User: Which surface does this minibinder cover? Its target is a putative chondroitin 4-O-sulfotransferase from Magnetofaba australis, possibly just one domain.

Target: MLTTLRMRIADWRGRGVYEGSPNCCECIFIHIPKAAGVSVGQALNYQSNHKPYFLFQRANPSKFKRFFKFTFVRHPHDRLLSAYSFLKKGGINHQDKAFSETHLTSIESFEQFVKEWISPQRLWSIPHLHPQHYFVADKAGRIQVDFVGRLENIEADFHTVAQRLGIEATLAHKNRSDHAPYETAYDAEMARIATELYAQDFALFDYTPITGQS

Starting binder: DNELKRFLKEFYEKFKDYLSPSFRKFFEKLARKADTMTEDELEKELKKLLKEYPDDFDFFEEKLDEFMDQ

Modelled complex:
């Protein structure tokens, strides 16, 4: 209502969520944390943030309909490990460090994090833990972007994005895991817990859950 | 009740004497007709006000921000 009006006024003045890269490129990259966003953003010279699709839709429905919208997703078990490792090291900004100091100081392992700390409510404590569908799907589970690339197929999917944008761009590096193979980090209980927590992501993006080590 | 339409009427009634004569006349018509207009129509009119009366619109934005911060 009035919040939406303020967002629209900001856009009319050339500010807000479309300022910079979205307006310049006439595209919207929905940057899901820990799902290749830095590599993709760098390759496209696109300054992104972690804003969900509905902020762009509310700020300017006409631009949202017209602009090419894309995202990259990651296997939810893999992404959860990546988020834990990143935050445990203090992340990259003040908010990440504060989160780590407040919540992760007493957490000594990924196993402890999954079995003892994380919960349905705690997924919403920091964007790195938010379900991926929050960024790109409506409440009915309908994807609101034009293209969903996958970290696990990043070379081909990035090529598709570059073609749709009509540009020549290459990834500086192949995307690679910032941790050991994620399958080895899960026992069966951990895999089940994470599968339940991110059940909508597994279904929506057609990922197969791992079963974990026995 | 539509919060946007309510705010437009309250803004006019409270601040009309602070507005330039031309902006005041245009806004008076907008506030009076708000109940019969869609949100898209209201936004089109507000966008015209921004374009035609940028200083008065700055005042409107200031009061919108104050209203929302309460």
């Amino acid at each position: 209502m009035l919040t939406t009006l303020r967002m629209r006024i900001a856009d009319w003045r050339g500010r807000g969520v479309y300022e910079g890269s979205p307006n310049c490129c006439e595209c919207i990259f929905i940057h899901i944390p820990k799902a290749a966003g830095v590599s993709v953003g760098q390759a496209l010279n696109y300054q992104s943030n972690h804003k969900p699709y509905f902020l762009f839709q509310r700020a300017n429905p006409s631009k949202f309909k017209r602009f090419f919208k894309f995202t990259f997703v990651r296997h939810p078990h893999d992404r959860l490990l990546s988020a834990y490792s990143f935050l445990k090291k203090g992340g990259i900004n003040h908010q990440d460090k504060a989160f780590s100091e407040t919540h992760l100081t007493s957490i000594e392992s990924f196993e402890q994090f999954v079995k003892e700390w994380i919960s349905p409510q705690r997924l919403w404590s920091i964007p790195h833990l938010h379900p991926q569908h929050y960024f790109v799907a409506d409440k009915a589970g309908r994807i609101q972007v034009d293209f969903v690339g996958r970290l696990e197929n990043i070379e081909a999917d990035f090529h598709t994005v570059a073609q749709r944008l009509g540009i020549e761009a290459t990834l500086a590096h192949k995307n690679r895991s910032d941790h050991a193979p994620y399958e080895t980090a899960y026992d069966a209980e951990m895999a089940r817990i994470a599968t339940e927590l991110y059940a909508q992501d597994f279904a929506l993006f057609d990922y197969t859950p791992i079963t974990g080590q026995s | 009740d539509n919060e946007l339409k309510r705010f437009l009427k309250e803004f006019y009634e409270k601040f009309k004497d602070y507005l330039s004569p031309s902006f005041r006349k245009f806004f008076e018509k907008l506030a009076r007709k708000a109940d019969t207009m869609t949100e898209d129509e209201l936004e089109k009119e507000l966008k015209k006000l921004l374009k035609e009366y940028p200083d008065d619109f700055d005042f409107f934005e200031e009061k919108l921000d104050e209203f929302m911060d309460q």

Reply: It covers the target's N-terminal helix and adjoining residues, where hydrophobic Met1, Leu2, Leu5, Ile9 and Trp12 lie beside positively charged Arg6, Arg8 and Arg13. Binder helices 1, 3 and 4 supply the contacts. Every structure and effect on binding here comes from computation, not experiment. Each mutant is compared with the parent, the best design so far.

User: What does Glu3Phe/Met68Val/Asp69Glu do to the starting binder?

Reply: Glu3, in helix 1, touches the target's Met1 and Leu2. In helix 4, Met68 lies against target Leu2, Thr3 and Arg6, while Asp69 grazes Arg6. The mutant is predicted to be deleterious. Phe3 keeps its neighbours, but Val68 reaches only Leu2 and Glu69 has no stable partner. Valine may be too short, though contacts also shift elsewhere.

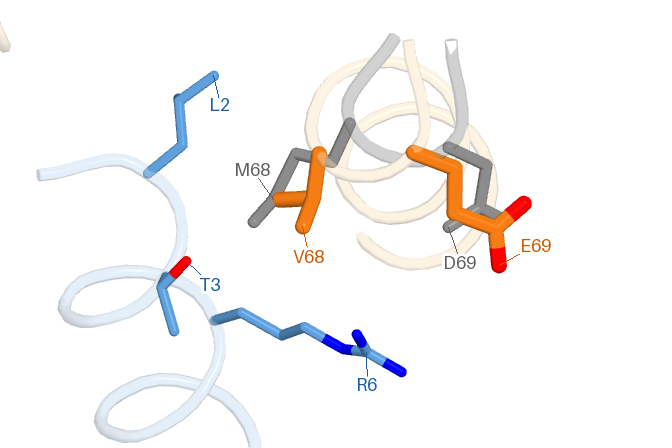
Met68Val and Asp69Glu near target Leu2, Thr3 and Arg6, with old side chains gray, new ones orange and target residues blue. In every panel, a dashed line is a polar contact in that particular model; the discussion ignores those that don't recur across predictions.

User: What about Glu3Ile/Leu4Met/Phe67Ile?

Reply: All three original residues touch the target's Leu2, and Glu3 also meets Met1. The prediction is deleterious. Ile3 retains both contacts, Met4 shifts to target Leu5, and Ile67 only brushes Leu2. Thinner cover over that leucine is a plausible cause.

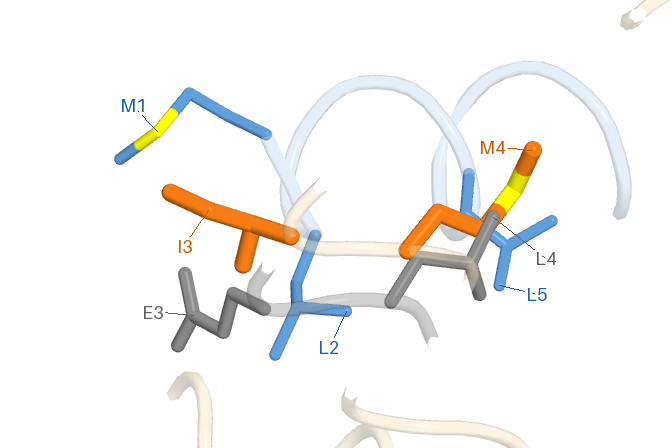
Glu3Ile and Leu4Met with target Met1, Leu2 and Leu5.

User: And Glu3Gln/Glu61Lys/Met68Ser?

Reply: Glu3 and Met68 flank the start of the target helix. Glu61, in helix 4, rests on target Ile9 and forms a salt bridge with Arg13. This combination is predicted to be strongly deleterious, and no reliable binding arrangement emerges. Lysine probably repels Arg13, while serine offers little hydrophobic surface.

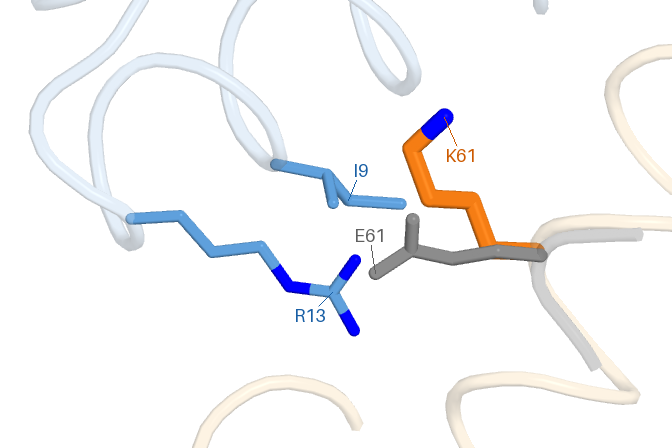
Glu61Lys with target Ile9 and Arg13.

User: How does Phe7Val/Lys47Leu/Glu61Lys fare?

Reply: Phe7 in helix 1 touches target Leu2, Lys47 in helix 3 leans on Trp12, and Glu61 pairs with Arg13. A strongly deleterious effect is predicted, with the binder's placement uncertain. The repeated charge reversal makes position 61 a suspect, although the other changes may contribute.

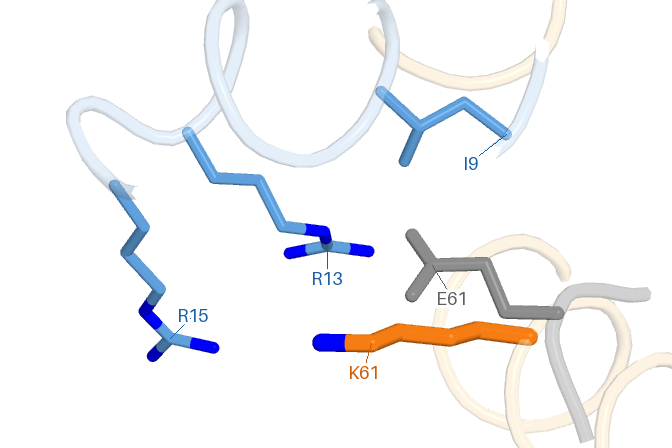
Glu61Lys laid onto the parent's pose, with target Ile9, Arg13 and Arg15.

User: What happens with Phe7Lys/Glu61Leu/Asp65Glu?

Reply: Besides the Phe7 and Glu61 contacts, this involves Asp65 in helix 4, which forms a salt bridge with target Arg6. The changes are predicted to be strongly deleterious, leaving no dependable model of the complex. Leucine cannot pair with Arg13, so simply losing the acid may be costly. Lys7 also brings charge to a hydrophobic spot.

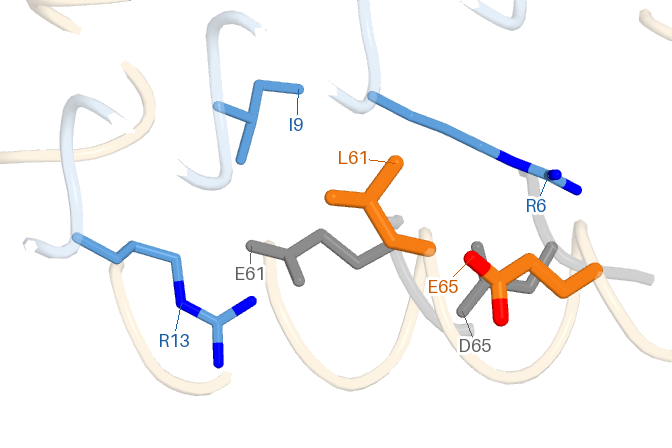
Glu61Leu and Asp65Glu with target Arg6, Ile9 and Arg13.

User: What of Leu4Trp/Leu46Val/Phe57Tyr?

Reply: Leu4 contacts the target's Leu2, Leu46 in helix 3 meets Leu5 and Trp12, and Phe57 in helix 4 touches Ile9. Together they are predicted to be strongly deleterious. Without a trustworthy docked structure, the cause is unclear, but added bulk, a shortened side chain and a new hydroxyl could each disturb hydrophobic packing.

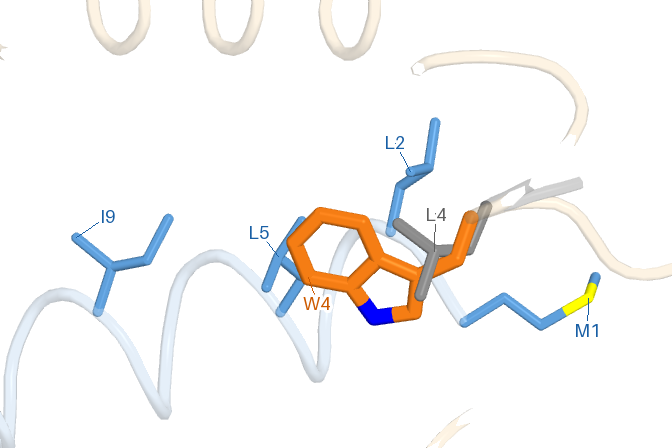
Leu4Trp laid onto the parent's pose, with target Met1, Leu2, Leu5 and Ile9.

User: And Asp40Glu/Lys47Met/Asp65Glu?

Reply: Asp40 in helix 3 has no consistent target contact, Lys47 touches target Trp12, and Asp65 pairs with Arg6. This mutant is predicted to be beneficial and becomes the parent. Met47 lies against target Leu5, Arg8 and Ile9, Glu65 keeps the salt bridge, and Glu40 stays unengaged. Trp12 trades its earlier partners for the binder's Lys51 and Phe57. Flexible, uncharged methionine probably suits this partly hydrophobic patch, though its contribution is not isolated.

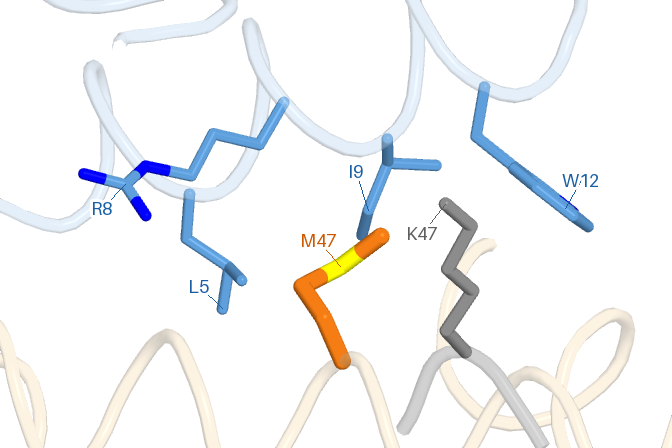
Lys47Met with target Leu5, Arg8, Ile9 and Trp12.

User: What does Leu64Phe/Glu65Asp/Phe67Tyr do?

Reply: In helix 4, Leu64 touches target Leu2, Leu5 and Arg6, Glu65 lies along and pairs with Arg6, and Phe67 meets Leu2. The net effect is predicted to be neutral, so the parent stays. Phe64 adds target Ile9, and Tyr67 keeps Leu2. Asp65 holds the salt bridge without the packing, and binder Asp69 joins it at Arg6, while Phe7 leaves Leu2. Gains and losses may cancel.

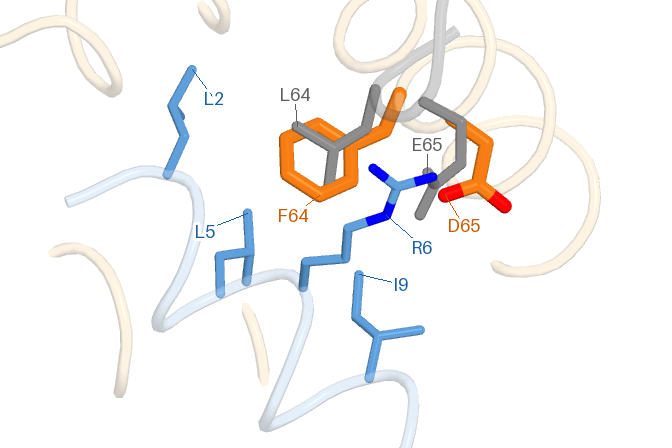
Leu64Phe and Glu65Asp with target Leu2, Leu5, Arg6 and Ile9.

User: How about Glu39Asn/Met47Ile?

Reply: Glu39 in helix 3 touches the target's Met1, and Met47 covers Leu5, Arg8 and Ile9. The pair is predicted to be deleterious. Ile47 keeps the same partners, but Asn39 hardly reaches Met1. That loss, the missing negative charge or isoleucine's branched shape could be responsible.

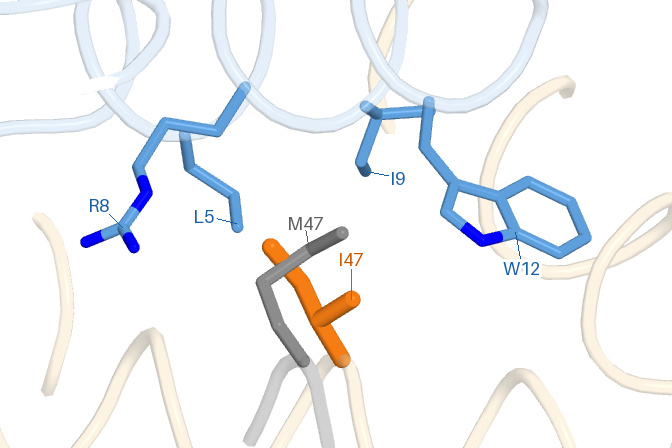
Met47Ile with target Leu5, Arg8, Ile9 and Trp12.

User: And Asn2Ser/Lys51Arg/Glu65Lys?

Reply: Asn2, in the binder's opening loop, has no regular partner. Lys51 in helix 3 rests on target Trp12, and Glu65 pairs with Arg6. Here the predicted effect is deleterious. Ser2 remains free and Arg51 stays on Trp12, but Lys65 loses Arg6. Replacing attraction with like charges is the likeliest explanation.

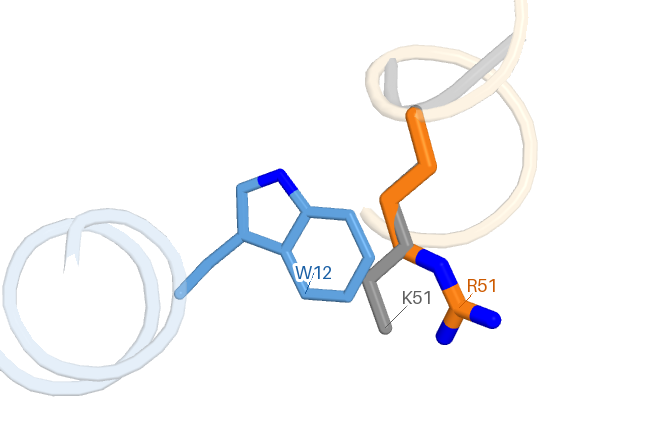
Lys51Arg with target Trp12.

User: What comes of Asp1Ser/Lys44Glu/Leu64Phe?

Reply: The binder's Asp1 makes no lasting contact, Lys44 in helix 3 skims target Arg8, and Leu64 touches Leu2, Leu5 and Arg6. These changes are predicted to be beneficial, and all pass into the new parent. Phe64 again extends to target Ile9 as Phe7 leaves Leu2. Ser1 only grazes target Met1, and Glu44 grazes Arg8. The ring may fill the interface better and the acid may ease repulsion, but Leu64Phe also appeared in a neutral mutant, so it cannot take sole credit.

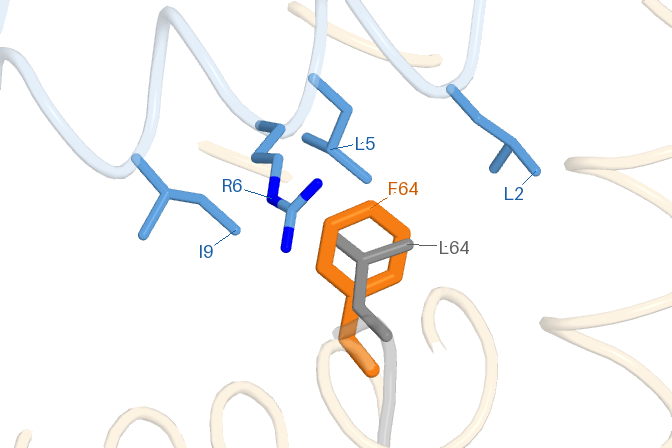
Leu64Phe with target Leu2, Leu5, Arg6 and Ile9.

User: What about Met47Tyr/Lys51Met/Met68Glu?

Reply: Met47 sits against target Leu5, Arg8 and Ile9, Lys51 against Trp12, and Met68 against Leu2 and Arg6. The mutant is predicted to be strongly deleterious, with no credible bound position. Tyrosine may crowd the target helix, and glutamate would place a charge beside Leu2.

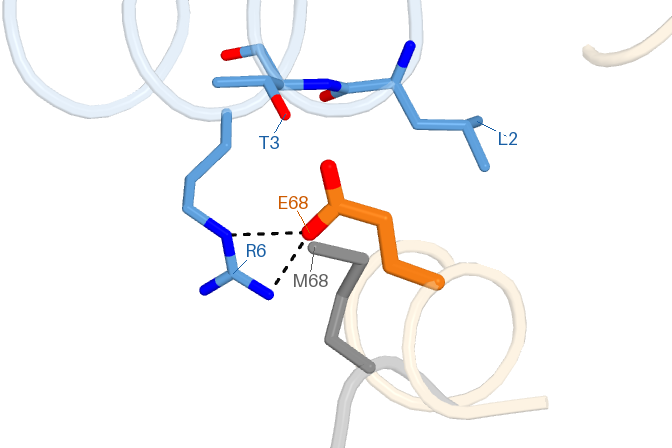
Met68Glu with target Leu2, Thr3 and Arg6.

User: And Glu28Lys/Glu43Leu?

Reply: Glu28 in helix 2 does not engage the target. Glu43 in helix 3 touches target Thr4 and forms a salt bridge with Arg8. The prediction is beneficial, making this the parent. Leu43 contacts target Met1, Thr4, Leu5 and Arg8, while binder Glu40 takes over the salt bridge and Met47 lets go of Leu5. Lys28 stays out of contact, so the gain plausibly comes from extra hydrophobic packing with Arg8 still paired.

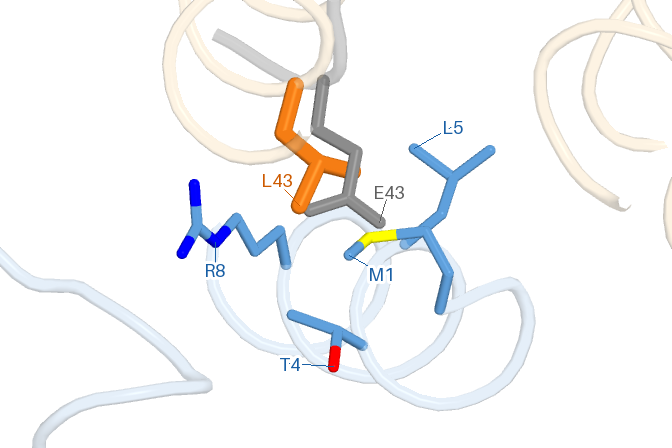
Glu43Leu with target Met1, Thr4, Leu5 and Arg8.

User: How does Met47Phe/Glu61Lys/Glu65Thr fare?

Reply: Met47 now touches target Arg8 and Ile9. Glu61 rests on Ile9 and pairs with Arg13 and Arg15, while Glu65 pairs with Arg6. The predicted result is strongly deleterious, and the binder cannot be placed with confidence. Removing acids that face these arginines is a likely cause, and a rigid ring at 47 may add crowding.

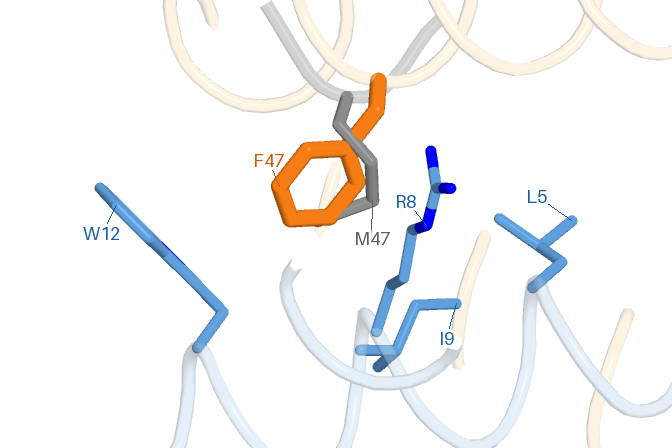
Met47Phe with target Leu5, Arg8, Ile9 and Trp12.

User: What does Phe26Arg/Thr36Ser/Glu52Gly do?

Reply: Phe26 and Thr36 in helix 2 and Glu52 in helix 3 all lack stable target contacts. The set is predicted to be neutral and is not kept. The replacements make no steady contacts either, which probably explains the tolerance.

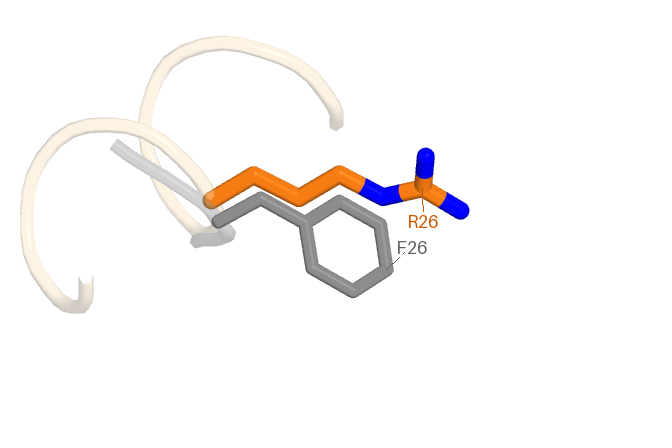
Phe26Arg, with no target residue close enough to draw.

User: And Ser22Gly/Glu39Asp?

Reply: Ser22 in helix 2 is off the interface, while Glu39 touches the target's Met1. A neutral effect is predicted, leaving the parent unchanged. Gly22 gains no partner, and Asp39 preserves both the charge and the Met1 contact, so either acid appears to serve.

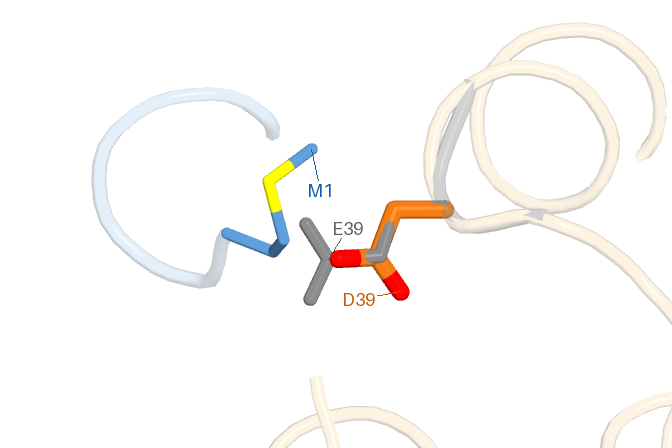
Glu39Asp with target Met1.

User: What about Phe26Glu/Lys51Asn/Glu65Asp?

Reply: Phe26 has no target partner, Lys51 lies on target Trp12, and Glu65 pairs with Arg6. This mutant is predicted to be deleterious. Glu26 stays unengaged, Asn51 and Asp65 keep their partners, and binder Phe7 and Phe60 gain contacts with target Leu2 and Ile9, respectively. The contacts do not explain the decline.

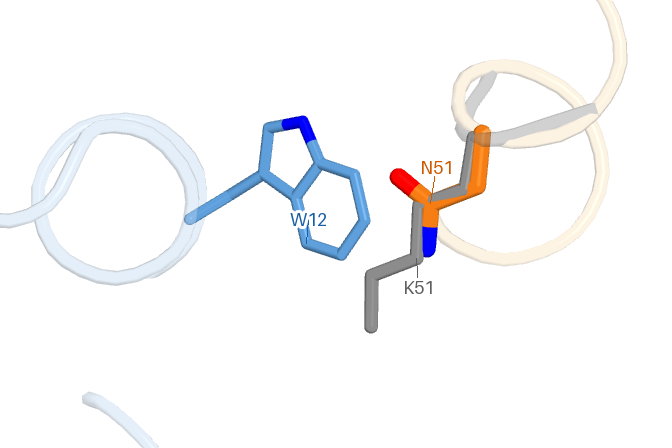
Lys51Asn with target Trp12.

User: Which design is best overall?

Reply: It is the parent carrying Asp1Ser/Glu28Lys/Asp40Glu/Glu43Leu/Lys44Glu/Lys47Met/Leu64Phe/Asp65Glu. Its interface is confidently modelled, and it is predicted to bind far better than the starting design.

Final binder: SNELKRFLKEFYEKFKDYLSPSFRKFFKKLARKADTMTEEELLEELMKLLKEYPDDFDFFEEKFEEFMDQ

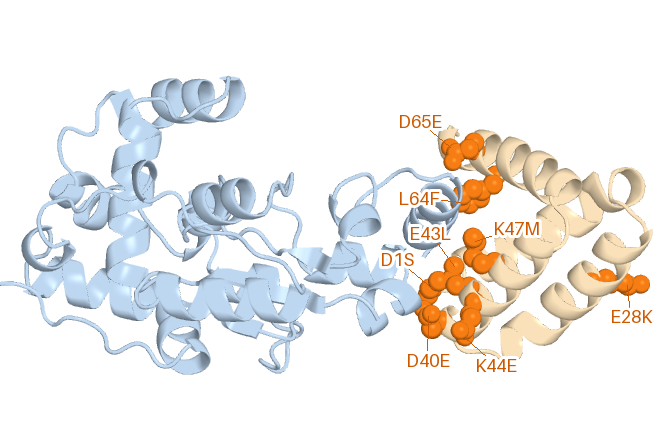
The final complex, with the target pale blue, the binder pale orange and side chains that differ from the start as orange spheres.

User: What does this target want from a binder?

Reply: The predictions favor a hydrophobic strip bordered by acids, although changes came in groups and individual roles are inferred. Binder Leu43, Leu46, Met47, Phe57, Phe60 and Phe64 cover the target helix around Leu5 and Ile9. Leu4, Phe67 and Met68 enclose target Leu2, while Lys51 and Phe57 meet Trp12. Among the acids, Glu40 pairs with target Arg8, Glu65 and Asp69 with Arg6, Asp58 with Arg13, and Glu61 with Arg13 and Arg15.

The predictions argue most consistently against replacing Glu61, since every mutant that does so is strongly deleterious. They also disfavor losing the acid at 65, aromatic rings at 47, and short or charged side chains at 68. The helix 2 positions sampled, away from the target, appear more forgiving.